A binder for this site on the Chromobacteriaceae phosphatase NudJ faces a chemically mixed surface. Leucine, valine and proline side chains lie among arginines and glutamates, next to a long loop with exposed backbone groups. Covering such a surface removes water from polar and nonpolar atoms alike, so the benefit of burial must be weighed against lost hydration.

Target sequence: MIVNNKEHQWKPNATVAAIIERDGRFLMIEEETPSGLRLNQPAGHLERGETLLQAVAREALEESGWLFTPRGLTGIYLADTQDGDITYMRFAFHGDAVPPASPPRLDEGIVAVHWLAYEDIAAQTARLRSPVVLQCLADYRNGIAYPLQLIRDLR

Starting design, a 91-residue helical minibinder: QPTAQSVLRDLLEYMQRRLAEAGIDDARVNELLDRAFALLDANPDMVFDYEDPDLSPENRRLALEFIAAAFEAHDIFMDLMREDKRRRRQQ

Predicted complex (target, then binder):
Amino acid sequence: MIVNNKEHQWKPNATVAAIIERDGRFLMIEEETPSGLRLNQPAGHLERGETLLQAVAREALEESGWLFTPRGLTGIYLADTQDGDITYMRFAFHGDAVPPASPPRLDEGIVAVHWLAYEDIAAQTARLRSPVVLQCLADYRNGIAYPLQLIRDLR
Amino acid sequence: QPTAQSVLRDLLEYMQRRLAEAGIDDARVNELLDRAFALLDANPDMVFDYEDPDLSPENRRLALEFIAAAFEAHDIFMDLMREDKRRRRQQ
Repeated sequence: MIVNNKEHQWKPNATVAAIIERDGRFLMIEEETPSGLRLNQPAGHLERGETLLQAVAREALEESGWLFTPRGLTGIYLADTQDGDITYMRFAFHGDAVPPASPPRLDEGIVAVHWLAYEDIAAQTARLRSPVVLQCLADYRNGIAYPLQLIRDLR
Repeated sequence: QPTAQSVLRDLLEYMQRRLAEAGIDDARVNELLDRAFALLDANPDMVFDYEDPDLSPENRRLALEFIAAAFEAHDIFMDLMREDKRRRRQQ
């Protein structure tokens, strides 16, 4: 019997992340995970019907309360979970952001929002959600930016 | 090229789409979303960084008015989505 390969085809988890910098500090969320509290950029899965740009703006709002406008793509990062069962494909964007006017209600599982210097984030590698969290910041600080026109949504 | 206005309009439209998909017709969130859209439509050149010291007082006032409406709409939206998720899991 020939199994329909499309129904069993492996797929990565497409995610987006927002790099938000103000005065040399980065906006980081503290989120609940099965492994404990972890630091991350505002980030989450691409949802059905969204463009990548729409997803990153939504996640920034939901997880930090900031209104994020992407200006460039810092990079696309592949990383596996420790057991190798899941591959995350992270699209990391940098851009401008506007703060909330009053304390926002944050998404479930987000316990805090912090403004941290790069060096403070780099000193806490064990508390980062994944190695990509630091890598995308390093790339951003090295001036890596790709134009958003690279991303074409033809749906 | 995305602009702040296009990104913010997309966020408002996202909330509307998710509410429609869930079959939710809530007067509170609808009124706030309508207000937020109207502010965008009436002010195509509005700058949203209300903390910018060079912003005109009128632009700052409009940006704060938009942000207040959009944030309150989003807070209600988040509550409605959590309620809908809980309701569906109990069915």

All structures and binding effects described here come from computation, and none has been measured. Each mutant is made from the incumbent, the best design up to that point, and is compared with it. Substitutions always refer to the binder.

## Mutant 1: A70F

With A70F, predicted affinity rises sharply. The alanine, in binder helix 3, has no persistent contact with the target, whereas the phenylalanine reaches target L61 and L67. Burying an aromatic ring against these leucines probably explains the gain. Elsewhere, binder M78 gains contact with target R105, while a few interactions lapse, including the hydrogen bond from binder D10 to target Q54. A70F is carried forward.

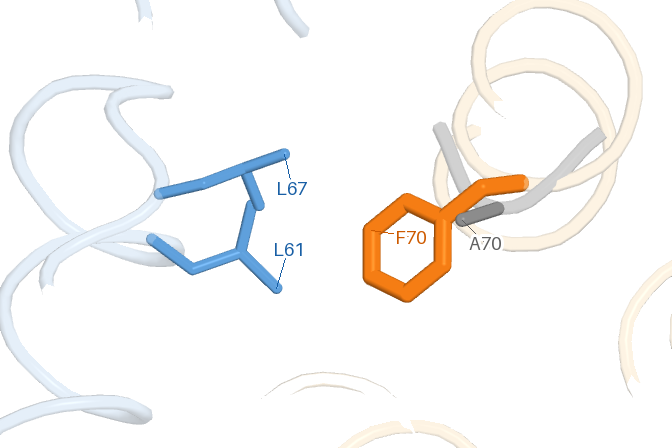
A70F beside target L61 and L67, with the old side chain in gray, the new one in orange and target residues in blue. Only one of the repeated predictions is pictured each time, with dashes for its possible hydrogen bonds; some don't hold up in repeat predictions, and the text doesn't count them.

## Mutant 2: D75E

D75E comes out behind in the prediction. The aspartate in helix 3 rests against target R105, but the glutamate only grazes it. Since the charge is unchanged, the likely cause is a poorer fit of the longer side chain against the target loop.

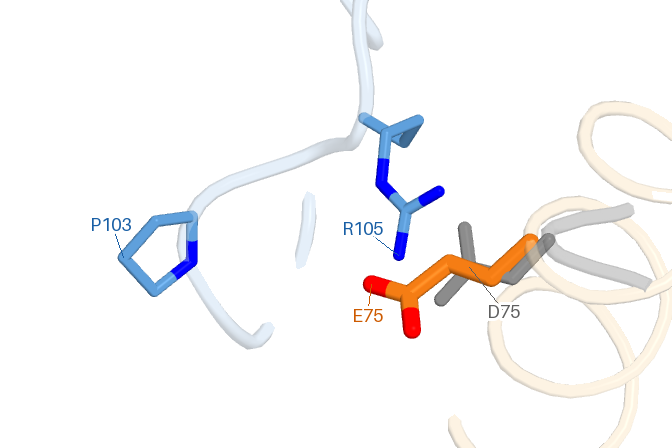
D75E with target P103 and R105.

## Mutant 3: D75W

D75W is inferior by the score. Tryptophan preserves the contact with target R105, but binder Y50 loses its packing and backbone hydrogen bond with target A101. The bulky indole may disturb how this loop sits against the binder, with consequences some distance from the substitution.

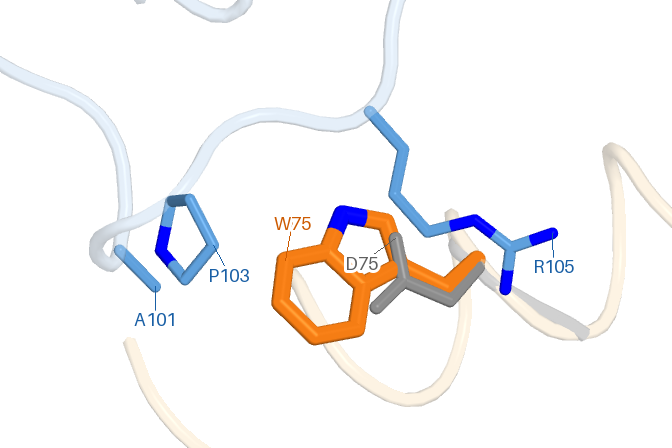
D75W with target A101, P103 and R105.

## Mutant 4: F71W

F71W is predicted to be severely damaging. The phenylalanine in helix 3 lies against target L61, L67 and P100; tryptophan retains L67 and P100 but loses L61. The space between these residues seems to match a phenyl ring, and a larger hydrophobic group need not fill it better.

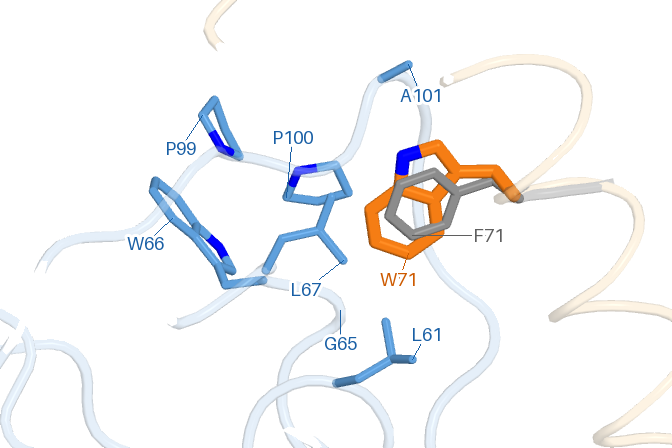
F71W among target residues including L61, G65, L67 and P100.

## Mutant 5: H74Q

Predicted affinity falls with H74Q. Both histidine and glutamine contact target L61 from helix 3, so the contacts do not account for the difference. One possibility is that the flat, rigid imidazole covers the leucine better than a flexible amide side chain does.

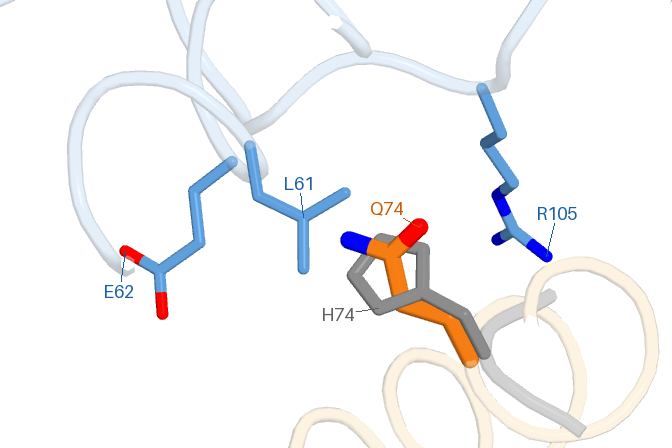
H74Q near target L61, E62 and R105.

## Mutant 6: E51K

The charge reversal E51K comes out behind the incumbent in the prediction. In the incumbent, this loop glutamate makes only marginal contact with target R22 and P99. Lysine settles against P99, but placing a positive charge near the arginine plausibly costs more than that packing returns.

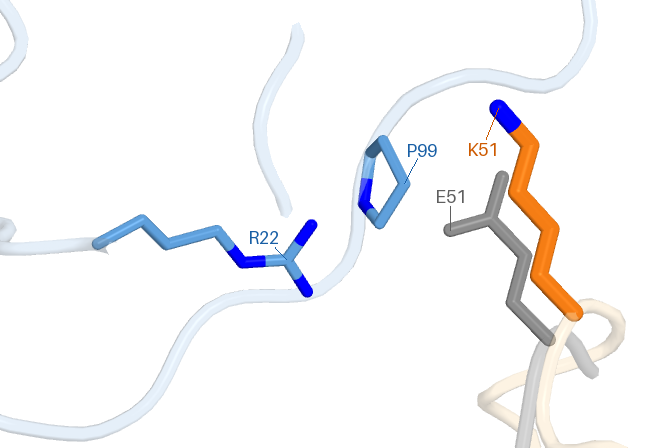
E51K with target R22 and P99.

## Mutant 7: L11I

L11I is far inferior by the score. From helix 1, leucine contacts A57, R58 and L61 on a target helix. Isoleucine loses R58, and binder M78 also separates from target R105. The residues are isomers, which points to shape as the cause: branching next to the backbone probably keeps isoleucine from covering the same surface.

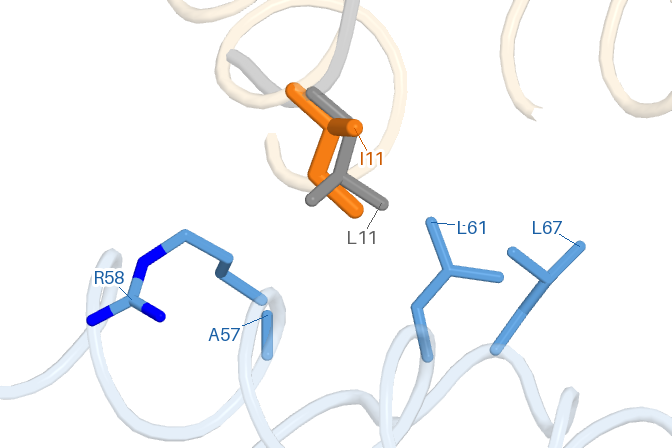
L11I with target A57, R58, L61 and L67.

## Mutant 8: A4T

A4T leaves predicted affinity essentially unchanged. Alanine in helix 1 only brushes target T69, while threonine forms a hydrogen bond to it. Among other shifts, binder D49 gains a salt bridge to target R22, and binder Y14 switches its hydrogen bond from target E47 to E62. The new polar contacts may do little more than replace interactions with water. A4T is not retained.

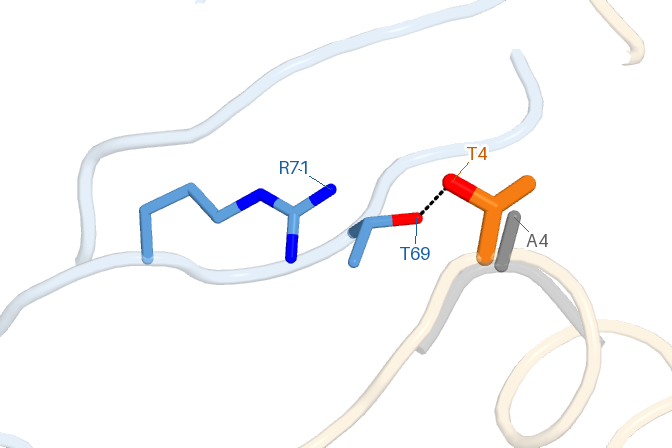
A4T beside target T69 and R71.

## Mutant 9: V7N

With V7N, predicted affinity falls steeply. Like valine, the asparagine in helix 1 contacts target T69, and it adds a hydrogen bond to the backbone of target F68. Binder I67 also gains contact with target A101, so the contacts alone do not explain the decline. Partly burying an amide in place of a nonpolar group may cost more than the bond repays. The incumbent still carries only A70F.

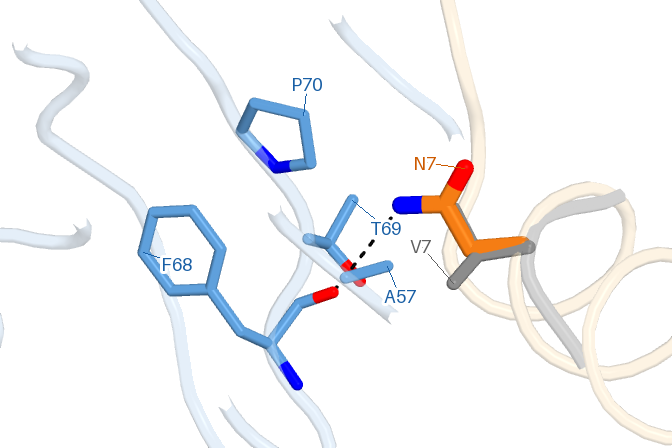
V7N with target A57, F68, T69 and P70.

## Mutant 10: D75N

D75N comes out far ahead in the prediction. Where aspartate simply leans on target R105, asparagine forms hydrogen bonds to the backbone of target P103 and R105 and packs against P104 and R105. Along the same helix, binder H74 gains a hydrogen bond to the R105 backbone, and binder I67 meets target A101.

Asparagine is about the size of aspartate but can donate hydrogen bonds to backbone carbonyls, which a carboxylate cannot. Together with the glutamate and tryptophan results, this suggests that the position suits a compact, neutral amide, despite the adjacent arginine. D75N joins A70F in the incumbent.

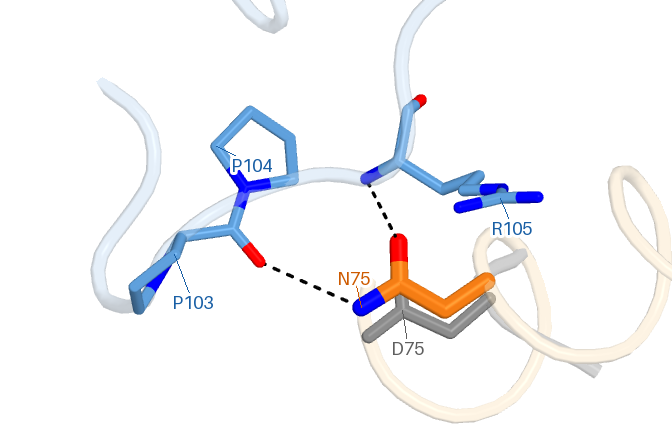
D75N with target P103, P104 and R105.

## Mutant 11: H74N

H74N is predicted to be damaging. Asparagine still touches target L61 but lacks histidine's hydrogen bond to the backbone of target R105, and binder F71 loses contact with target P104. Shorter reach may contribute. However, glutamine also falls behind in a design without that bond, so the ring itself probably matters.

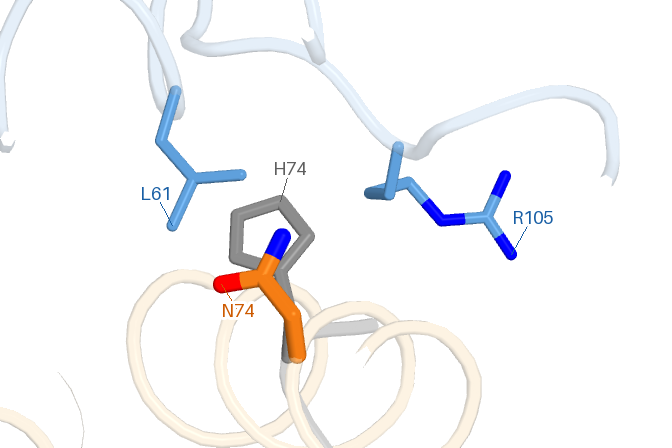
H74N with target L61 and R105.

## Mutant 12: I67A

I67A is predicted to be tolerated, with no clear change. Shortening this helix 3 side chain nearly removes its contact with target A101, and binder F70 and F71 both lose target L67. Meanwhile, F71 trades target G65 for A101, and binder D10 regains its hydrogen bond to target Q54. These shifts may roughly cancel. The incumbent keeps I67.

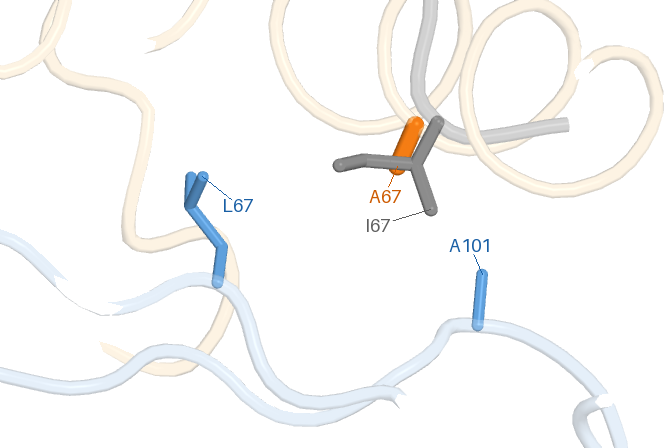
I67A near target L67 and A101.

## Mutant 13: S56D

S56D is level with the incumbent by the score. Neither serine nor aspartate at this loop position makes lasting contact with the target, consistent with an added charge that stays in solvent. The substitution is not carried forward.

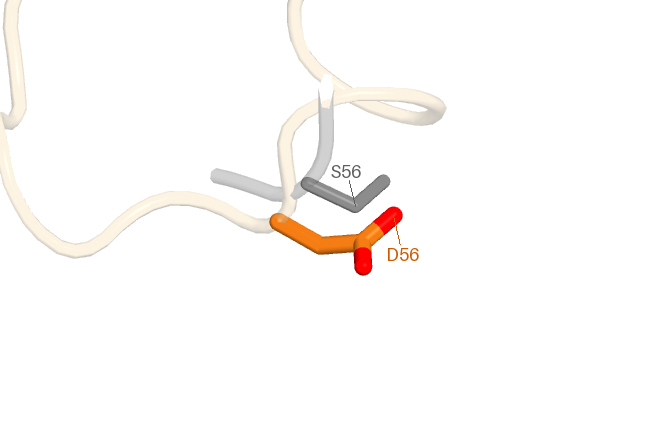
S56D in a binder loop, with no target residue near enough to be drawn.

## Mutant 14: D10T

Predicted affinity holds about steady with D10T. Either side chain lies against target Q54 from helix 1, suggesting that this contact does not need a negative charge. Binder Y14 gains packing against target E47, while binder P2 loses it against target P70. D10 stays in the incumbent.

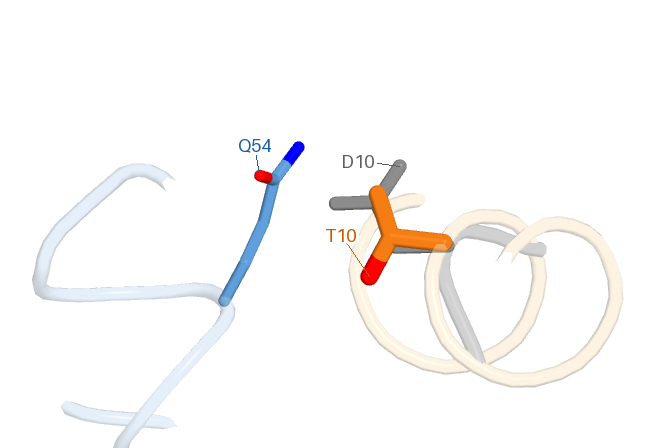
D10T beside target Q54.

## Mutant 15: D49L

D49L comes out behind in the prediction. The loop aspartate touches target V98, but leucine, although hydrophobic like that valine, finds no stable contact. The neighboring binder Y50 also loses V98, along with its hydrogen bonds to the backbone of target P99 and P100. Aspartate may therefore help hold the binder loop in a shape that positions the tyrosine.

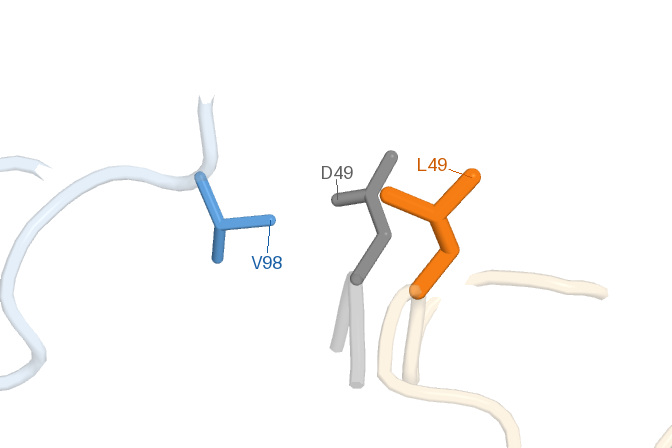
D49L beside target V98.

## Mutant 16: Y50N

Y50N causes a large fall in predicted affinity. The loop tyrosine packs against target V98 and A101 and forms hydrogen bonds to the backbone of target P99, P100 and A101. Asparagine maintains none of these interactions, presumably because it lacks the reach and the aromatic surface. The salt bridge from binder E51 to target R22 also disappears, as do the contacts of binder F71 with target L61 and G65.

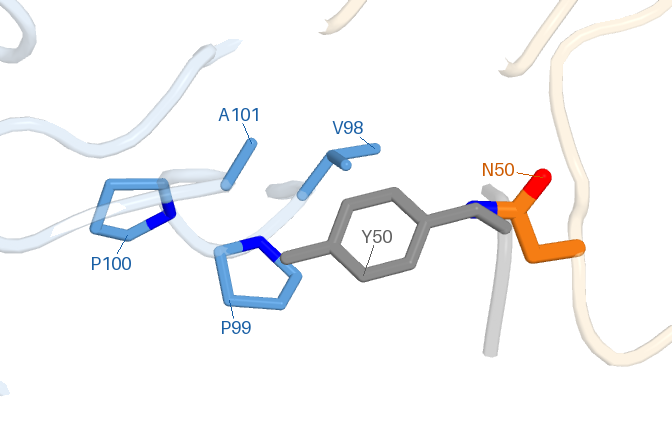
Y50N with target V98, P99, P100 and A101.

## Mutant 17: E51I

By the score, E51I is inferior to the incumbent. The glutamate now forms a salt bridge with target R22, which isoleucine exchanges for packing against target P99. Binder F71 loses target L61, G65 and P104, although binder K85 gains a salt bridge to target E108. As with lysine, contact with the proline appears to be a poor replacement for an acidic group near R22.

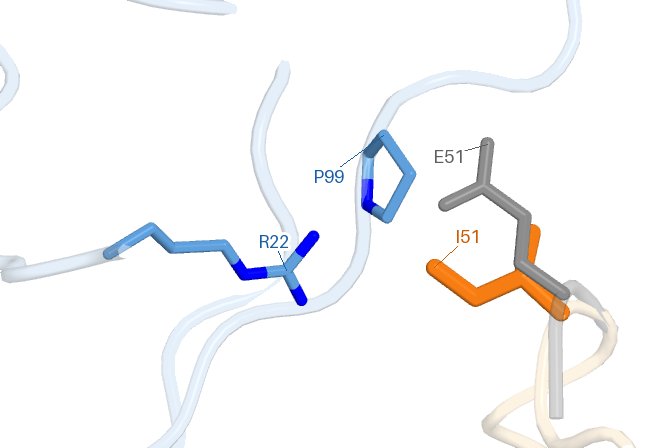
E51I with target R22 and P99.

## The final design and the target's preferences

The best design of the series is A70F+D75N, which comes out far ahead of the start in the prediction and has a confidently modelled interface.

Final sequence: QPTAQSVLRDLLEYMQRRLAEAGIDDARVNELLDRAFALLDANPDMVFDYEDPDLSPENRRLALEFIAAFFEAHNIFMDLMREDKRRRRQQ

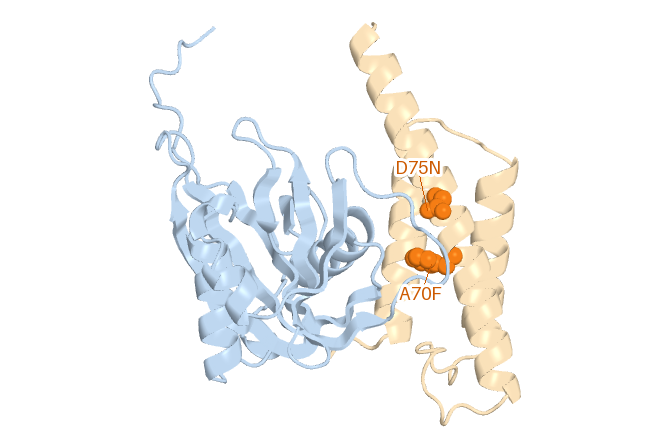
The final complex, with the target in pale blue, the binder in pale orange and the side chains changed by A70F+D75N as orange spheres.

The predictions favor closely fitted nonpolar side chains around target L61 and L67, supplied by phenylalanines at binder positions 70 and 71 and leucine at 11, with valine at 7 against target T69. Along the target loop from P99 to R105, they favor side chains that combine packing with hydrogen bonds to the backbone: tyrosine at binder position 50, histidine at 74 and asparagine at 75. The acidic residues flanking the tyrosine are also preferred, D49 apparently to support the binder loop and E51 to pair with target R22. Binder positions 4, 10, 56 and 67 each tolerate the one alternative tried.

The predictions disfavor extra bulk at binder positions 71 and 75, isoleucine's branching at 11, an amide at 7, 50 or 74, and replacement of the acids at 49 and 51. An added hydrogen bond does not by itself raise predicted affinity. It appears most useful where a polar side chain of suitable size already faces the target backbone and no nonpolar residue has to be given up.